# Antibody variants against human C2CD3

The target is a segment of human C2 domain-containing protein 3 (C2CD3). The antibody Fv sits on a site made of several strands, their neighboring loops and short helical stretches. All structures and binding outcomes here are computed by a model, not measured.

Target sequence: SSGLLDVGLRYRRSPRTAEGVLAARTVSISVQIIRACGLQAAAKALAEREPALQFSATVGVNASVTTHLSFLPQGEQRRTHPVACSFCPEFSHHVEFTCNLVTQHCSGEACFLAELLEFAEVIFAVYHENTKSASDIISIESCKEYLLGVVKVPTKELLIKRSGITGWY

Starting design: VH: QVQLVQPGAEVKKPGTSVKLSCKASGYTFTNYYMHWVRQAPGQGLEWIGQINPSGGYTKYNQKFQGRATLTVDKSTSTAYMELSSLRSEDTAVYYCARVPYGYRLQGAFDIWGQGTLLTVSS VL: DIVMTQSPDSLAMSLGERVTLNCKASQSVSSKVSWYQQKPGQSPKLLIYGASNRATGVPDRFSGSGSATDFTLTISSVQAEDVADYHCQQYNHWPYTFGQGTKLEIK

Structure prediction before any mutation:
């Protein structure tokens, strides 16, 4: 009943050197945020929660997407630029996270990235960005961004599918 | 109304375990990280760990690794923190606190429970 | 672990005075710092996130600034209800760490 987000995930090892072991210490997780669709229901729900925002079918939403890996600190978030006035925004956005293959983690021992990916998620949060130029600034509590929806994509399939994961979520 | 409700107090003997609860209401439980933070009497705040309720992923402060276990019950929107092999220095107020997904609050703890005072004494 | 060092440890101010509380990180934490107010007997309350953004419902007299390693919380005109401990916290590196706190009192 909610909208969908078209995304792609890939898992790539860094190039190996003659030392092999040092080059194998990092991997890249590539995330593509391609587009969304069906945001009308989410926009309607937001309008009911926040009547002052005044969404209309002719305006659409100013959608942006944040991306976070659940095992990284929340400060590692990335964000697309907003796509104005659409219920089917096209982002064509790419982010890349560089992760250590071995890190001290759960037990105080070295922990391989594969163990992290077994239970981790890529989390996409879709926001409406309220523009302040035409908005009334009377409310100092102004919420510049309003959550439209959350998409969670488990990373465990990256351990199996070397070509990556792609699709609508 | 968004809130995190914790029991007021627990008393335990050294060497035992405790499982503290944190009941969430007023929001979609699986769209926020849950963190646990403690504060010993007269001291500062100490981060224990986090759990992602959606996938169950946990991250612990190394100081508590092996003793602390974070879990959730999604059907009741309740987070739990179990601490084993209790010692007198574990006497503290234990808070749960949530962190929204996404950029808006940049990983800050926006809502805190009122805390559970754990007293560990013979 | 990143050490967050707050100064001063405590201070007493007259009503209406400007207060500056400092927080220094042992290495860069970008702008990933939050500030919390903790009144006696209460849980912490978020004041500032991302070094400089006020949380919803926080009075305008509170402001934050800083980046990398040096951060400040400023109260432009101290009120009686501002008596509390103030904590800074970084969320750029695991584990998340807090400063030791600054106690603010009114003379």
């Amino acid at each position: 009943s909610s909208g969908l987000l078209d995304v792609g995930l890939r898992y790539r090892r860094s190039p190996r050197t003659a030392e092999g072991v040092l080059a194998a210490r990092t991997v890249s997780i590539s995330v593509q945020i391609i587009r969304a669709c069906g945001l009308q229901a989410a926009a309607k729900a937001l309008a009911e929660r926040e009547p002052a925002l005044q969404f209309s079918a002719t305006v659409g939403v100013n959608a942006s997407v944040t991306t976070h890996l659940s095992f990284l600190p929340q400060g590692e978030q990335r964000r697309t630029h907003p796509v104005a006035c659409s219920f089917c925004p096209e982002f064509s956005h790419h982010v890349e996270f560089t992760c250590n293959l071995v890190t001290q983690h759960c037990s105080g021992e070295a922990c391989f990235l594969a163990e992290l990916l077994e239970f981790a998620e890529v989390i996409f949060a879709v926001y409406h960005e309220n523009t302040k130029s035409a908005s009334d600034i009377i409310s100092i509590e102004s919420c510049k961004e309003y959550l439209l929806g959350v998409v969670k994509v488990p990373t465990k399939e990256l351990l199996i599918k070397r070509s990556g994961i792609t699709g609508w979520y | 109304q968004v809130q995190l409700v914790q029991p007021g107090a627990e008393v335990k003997k050294p060497g035992t375990s405790v499982k503290l609860s944190c009941k969430a209401s007023g929001y979609t439980f699986t769209n926020y990280y849950m963190h646990w933070v403690r504060q010993a009497p007269g001291q500062g705040l100490e981060w224990i760990g986090q759990i992602n309720p959606s996938g169950g992923y946990t991250k612990y402060n190394q100081k508590f690794q092996g003793r602390a276990t974070l879990t959730v019950d999604k059907s009741t929107s309740t987070a739990y923190m179990e601490l084993s092999s209790l010692r007198s220095e574990d006497t503290a107020v234990y808070y749960c606190a949530r962190v929204p997904y996404g950029y808006r609050l940049q990983g800050a703890f926006d809502i805190w429970g009122q805390g559970t005072l754990l007293t560990v004494s013979s | 672990d990143i050490v967050m060092t707050q100064s001063p440890d405590s201070l007493a101010m007259s009503l209406g005075e400007r207060v500056t509380l400092n927080c220094k990180a042992s290495q860069s934490v970008s702008s990933k710092v939050s500030w919390y107010q903790q009144k006696p007997g209460q849980s912490p309350k978020l004041l500032i996130y991302g070094a400089s953004n006020r949380a919803t419902g926080v009075p305008d007299r509170f402001s934050g600034s800083g980046s990398a390693t040096d951060f400040t919380l400023t109260i432009s005109s101290v009120q009686a209800e501002d008596v509390a401990d103030y904590h800074c916290q970084q969320y750029n590196h695991w584990p998340y760490t807090f400063g030791q706190g600054t106690k603010l009192e009114i003379k």

Numbering is sequential along each chain, not an antibody scheme. Antibody residues are marked VH or VL. Each mutant is made from and compared with the working design, the best so far.

## 1. N to L at VH position 31

VH N31, in CDR-H1, rests against target V150 and hydrogen-bonds to target K152. Leucine is predicted to impair binding severely and is not kept. The model finds no reliable placement for this mutant. Leucine's side chain cannot hydrogen-bond, which probably makes it a poor neighbor for the charged lysine.

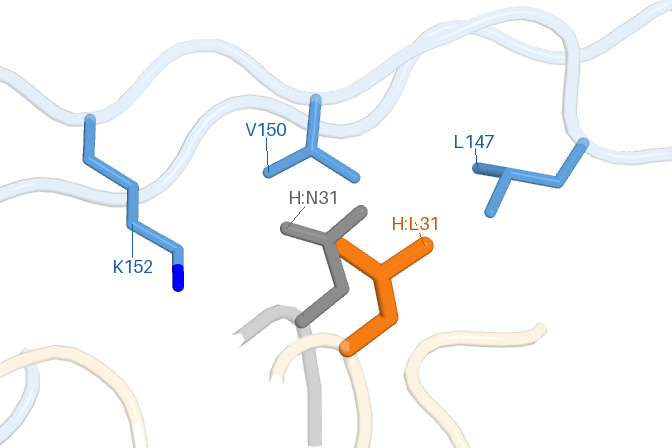
N to L at VH position 31, with the old side chain gray, the new one orange, and target L147, V150 and K152 blue. Here and below, any dashes link polar atoms that lie close in one sampled model; the text goes by what most predictions agree on, which may be fewer bonds.

## 2. S to N at VH position 54

In CDR-H2, VH S54 hydrogen-bonds to target E121 and lies against target K152. The asparagine mutant comes out far behind in the prediction, so serine stays. Its bound arrangement is uncertain, but the larger amide may not fit where a small hydroxyl sits between two charges.

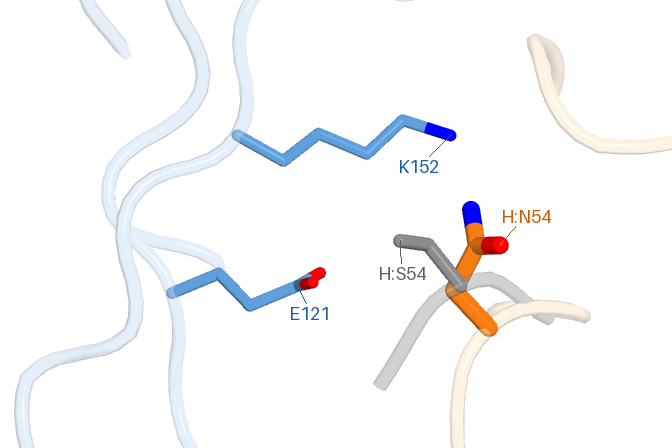
S to N at VH position 54, with target E121 and K152.

## 3. N to W at VH position 31

Tryptophan replaces the VH N31 that contacts target V150 and K152. Predicted binding is reduced, and the mutation is dropped. No dependable complex emerges, though a bulky, mostly nonpolar ring plausibly suits the lysine less well than a small polar group.

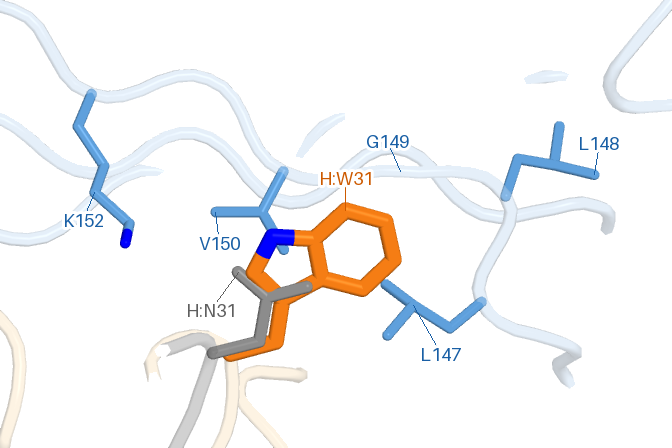
N to W at VH position 31, with target L147 through V150 and K152.

## 4. N to D at VH position 31

The VH N31 amide, next to target V150 and hydrogen-bonded to K152, becomes a similarly sized carboxylate. This is predicted to improve binding, and VH D31 enters the working design. It forms a salt bridge with target K152, so charge pairing is the likely benefit.

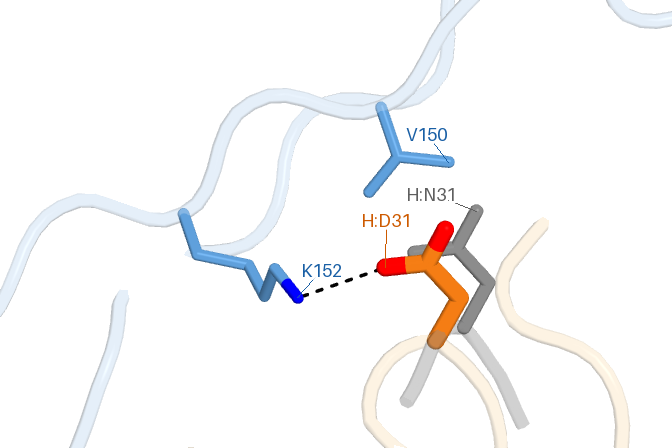
N to D at VH position 31, with target V150 and K152.

## 5. K to S at VL position 32

VL K32, in CDR-L1, leans on target G75. Shortening it to serine is predicted to destabilize the complex, and lysine is retained. Serine only grazes G75, and VH Y33 loses contact with target Q74, although VH K59 and Y60 gain hydrogen bonds elsewhere. Serine is probably too short to support this helical stretch.

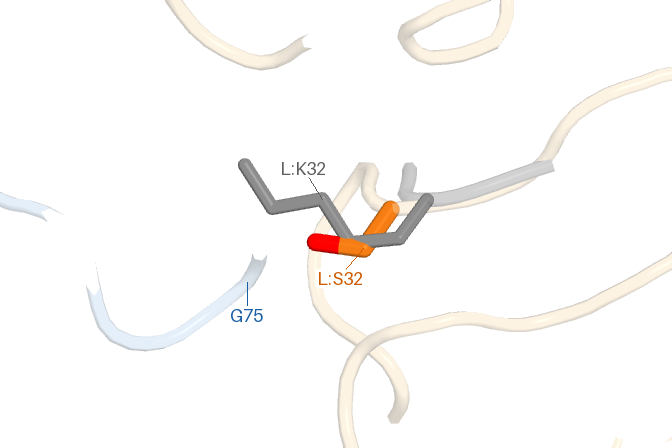
K to S at VL position 32, with target G75.

## 6. G to S at VH position 102

The backbone of VH G102, in CDR-H3, hydrogen-bonds to target Q77. With serine, predicted binding is greatly reduced, so glycine stays. The model cannot place the mutant with confidence. The loop may have no room for a side chain here, or may need backbone angles that favor glycine.

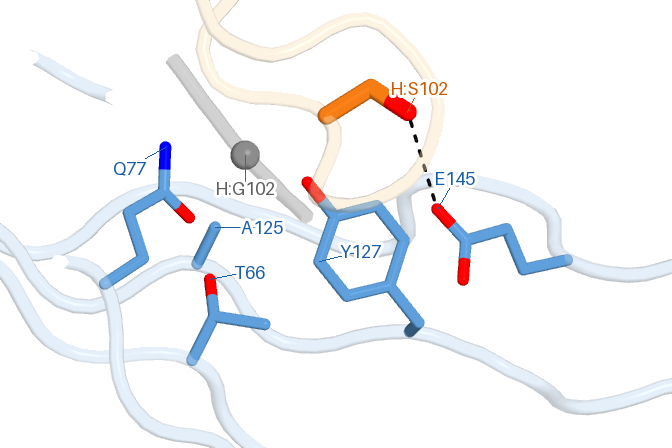
G to S at VH position 102, with target T66, Q77, A125, Y127 and E145.

## 7. K to Y at VL position 32

Tyrosine takes the place of VL K32, which contacts target G75. The mutant comes out far ahead in the prediction and becomes the working design.

VL Y32 lies against target Q74. Elsewhere, VH S54 gains a hydrogen bond to target K152, the VH G102 backbone gains one to target T66, and VH Y103 meets target Y127. The VH D31 salt bridge and some VH Y33 packing are lost. A broad, rigid ring may seat the interface better than a flexible lysine does.

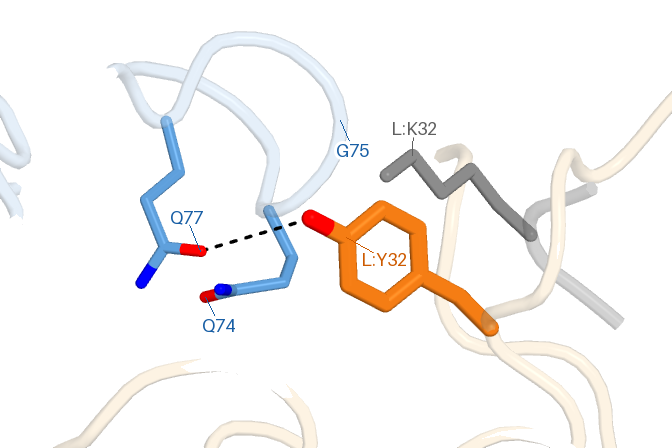
K to Y at VL position 32, with target Q74, G75 and Q77.

## 8. D to Y at VH position 31

VH D31 now makes only glancing contact with target K152. Tyrosine is predicted to impair binding and is set aside. The ring finds no lasting partner, and CDR-H2 contacts rearrange: VH S54 loses its bond to target E121, while VH Y57 trades target S70 and F71 for F119. Bulk here may disturb the adjacent loop.

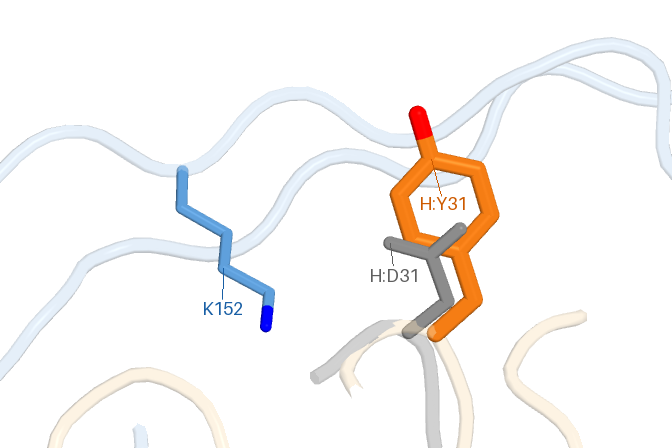
D to Y at VH position 31, with target K152.

## 9. H to D at VL position 93

VL H93, in CDR-L3, just brushes target P73. Predicted binding is essentially unchanged with aspartate, and the working design keeps histidine. VL D93 makes fuller contact with P73, while VH gains some hydrogen bonds and loses others. These changes may cancel out.

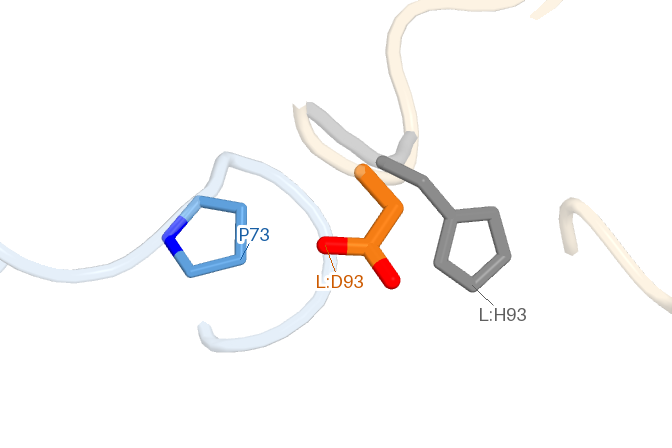
H to D at VL position 93, with target P73.

## 10. Y to N at VL position 91

VL Y91, also in CDR-L3, has only marginal contact with target Q74. Asparagine is predicted to destabilize the complex strongly, so tyrosine remains.

VL N91 skims target P73, Q74 and G75, and the antibody shifts on the target. VH D31 regains its salt bridge to target K152, but VH S54 loses its hold on that lysine. The tyrosine ring may brace the surrounding loops, a role its direct contacts would not reveal.

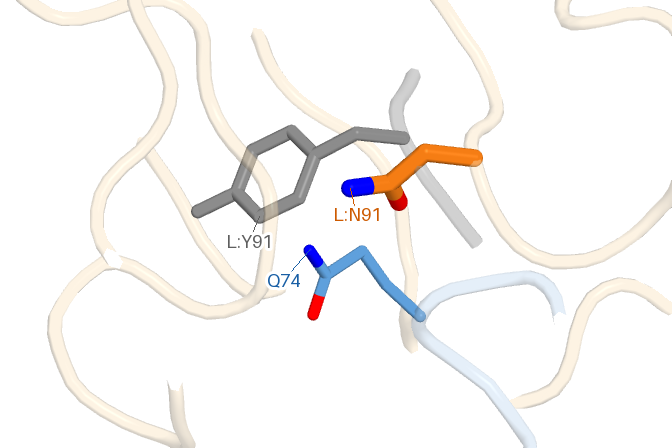
Y to N at VL position 91, with target Q74.

## 11. H to N at VL position 93

A small neutral amide replaces VL H93, which lightly touches target P73. Predicted binding is slightly improved, and VL N93 is carried forward. It settles against P73 with no other contact changes. Aspartate makes that contact too, so the small edge may come from doing so without adding charge or rearranging VH contacts.

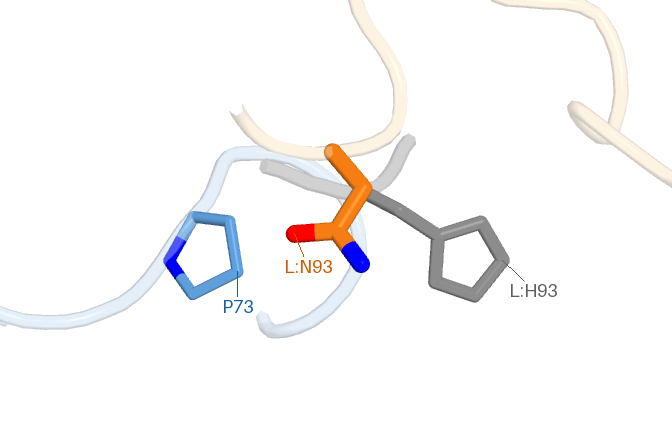
H to N at VL position 93, with target P73.

## 12. W to L at VL position 94

VL W94, in CDR-L3, spans target F71, L72 and P73. The leucine mutant falls far behind in the prediction and is discarded. Of those three, leucine reaches only P73, and CDR-H3 loses contacts with target T66, Q77 and K152, despite gains elsewhere in VH. Covering this nonpolar loop seems to require breadth as well as hydrophobicity.

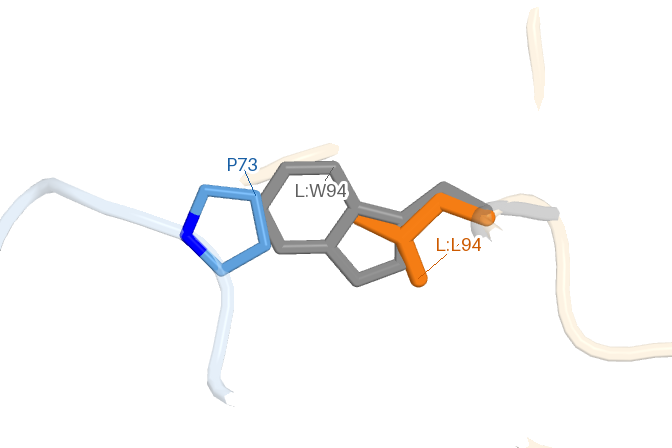
W to L at VL position 94, with target P73 and the old binder overlaid on the new pose.

## 13. D to I at VH position 31

In the working design, VH D31 has no persistent target contact. Isoleucine is predicted to impair binding sharply, so aspartate stays.

VH I31 touches target V150, and its backbone hydrogen-bonds to target K152. However, the bonds from VH Y33 to target H68 and from VH G102 to target T66 disappear. A hydrophobic residue here may gain local contact at the expense of the wider interface.

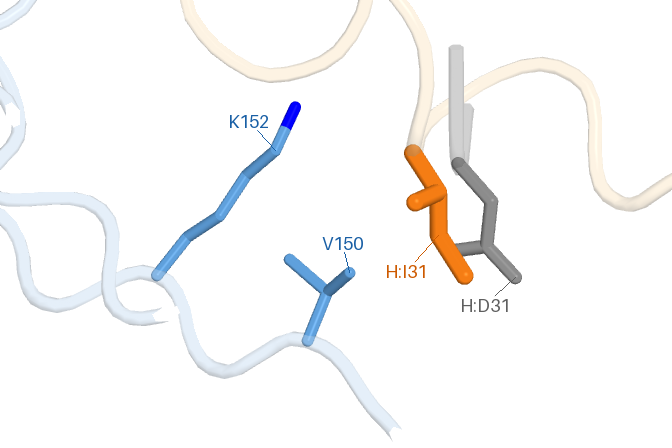
D to I at VH position 31, with target V150 and K152.

## 14. W to H at VL position 94

Histidine puts a smaller, more polar ring where VL W94 covers target F71, L72 and P73. Predicted binding is reduced, and tryptophan is kept. Histidine retains only P73, while VL Y32 parts from target Q74 and VL N93 from target P73. As with leucine, the side chain is probably too small to cover the loop.

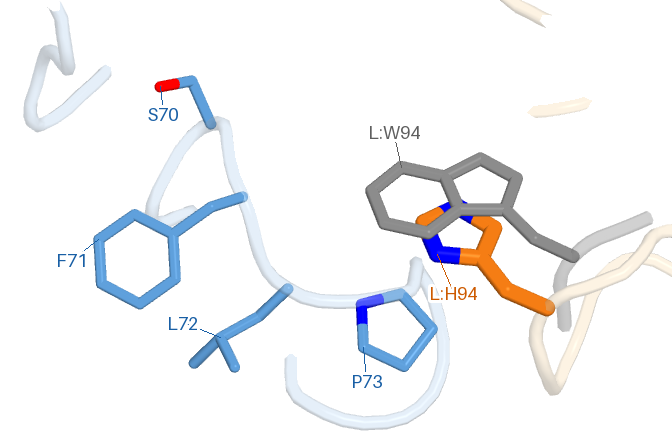
W to H at VL position 94, with target S70, F71, L72 and P73.

## The final design

Mutant 11 is the best overall and comes out far ahead of the start in the prediction, with a confidently modelled interface. It carries N to D at VH position 31, K to Y at VL position 32 and H to N at VL position 93.

Final sequence: VH: QVQLVQPGAEVKKPGTSVKLSCKASGYTFTDYYMHWVRQAPGQGLEWIGQINPSGGYTKYNQKFQGRATLTVDKSTSTAYMELSSLRSEDTAVYYCARVPYGYRLQGAFDIWGQGTLLTVSS VL: DIVMTQSPDSLAMSLGERVTLNCKASQSVSSYVSWYQQKPGQSPKLLIYGASNRATGVPDRFSGSGSATDFTLTISSVQAEDVADYHCQQYNNWPYTFGQGTKLEIK

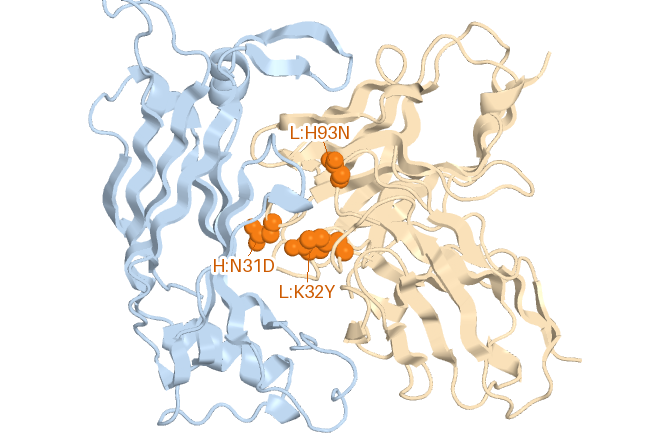
The final complex, with the target pale blue, the antibody pale orange and side chains that differ from the start as orange spheres.

## What the target wants from a binder

Along target F71 to G75, the predictions favor large aromatics: tryptophan at VL 94 over the nonpolar loop, tyrosine at VL 32 against target Q74, and tyrosine at VL 91, probably as a brace. Asparagine at VL 93 is a minor preference.

CDR-H3 carries much of the remaining modelled interface. VH Y101 covers target I123, V150 and K152, VH Y103 lies against target T66, R79 and Y127, and VH R104 pairs with target E141, though none of these three is varied here. Glycine is favored over serine at VH 102, where the backbone bonds to target T66 and Q77.

Near target E121 and K152, the predictions favor small polar side chains: serine at VH 54 and aspartate at VH 31, even though the aspartate's salt bridge does not persist. They argue against hydrophobic or aromatic residues at VH 31, added bulk at VH 54 or 102, and smaller side chains at VL 32, 91 or 94.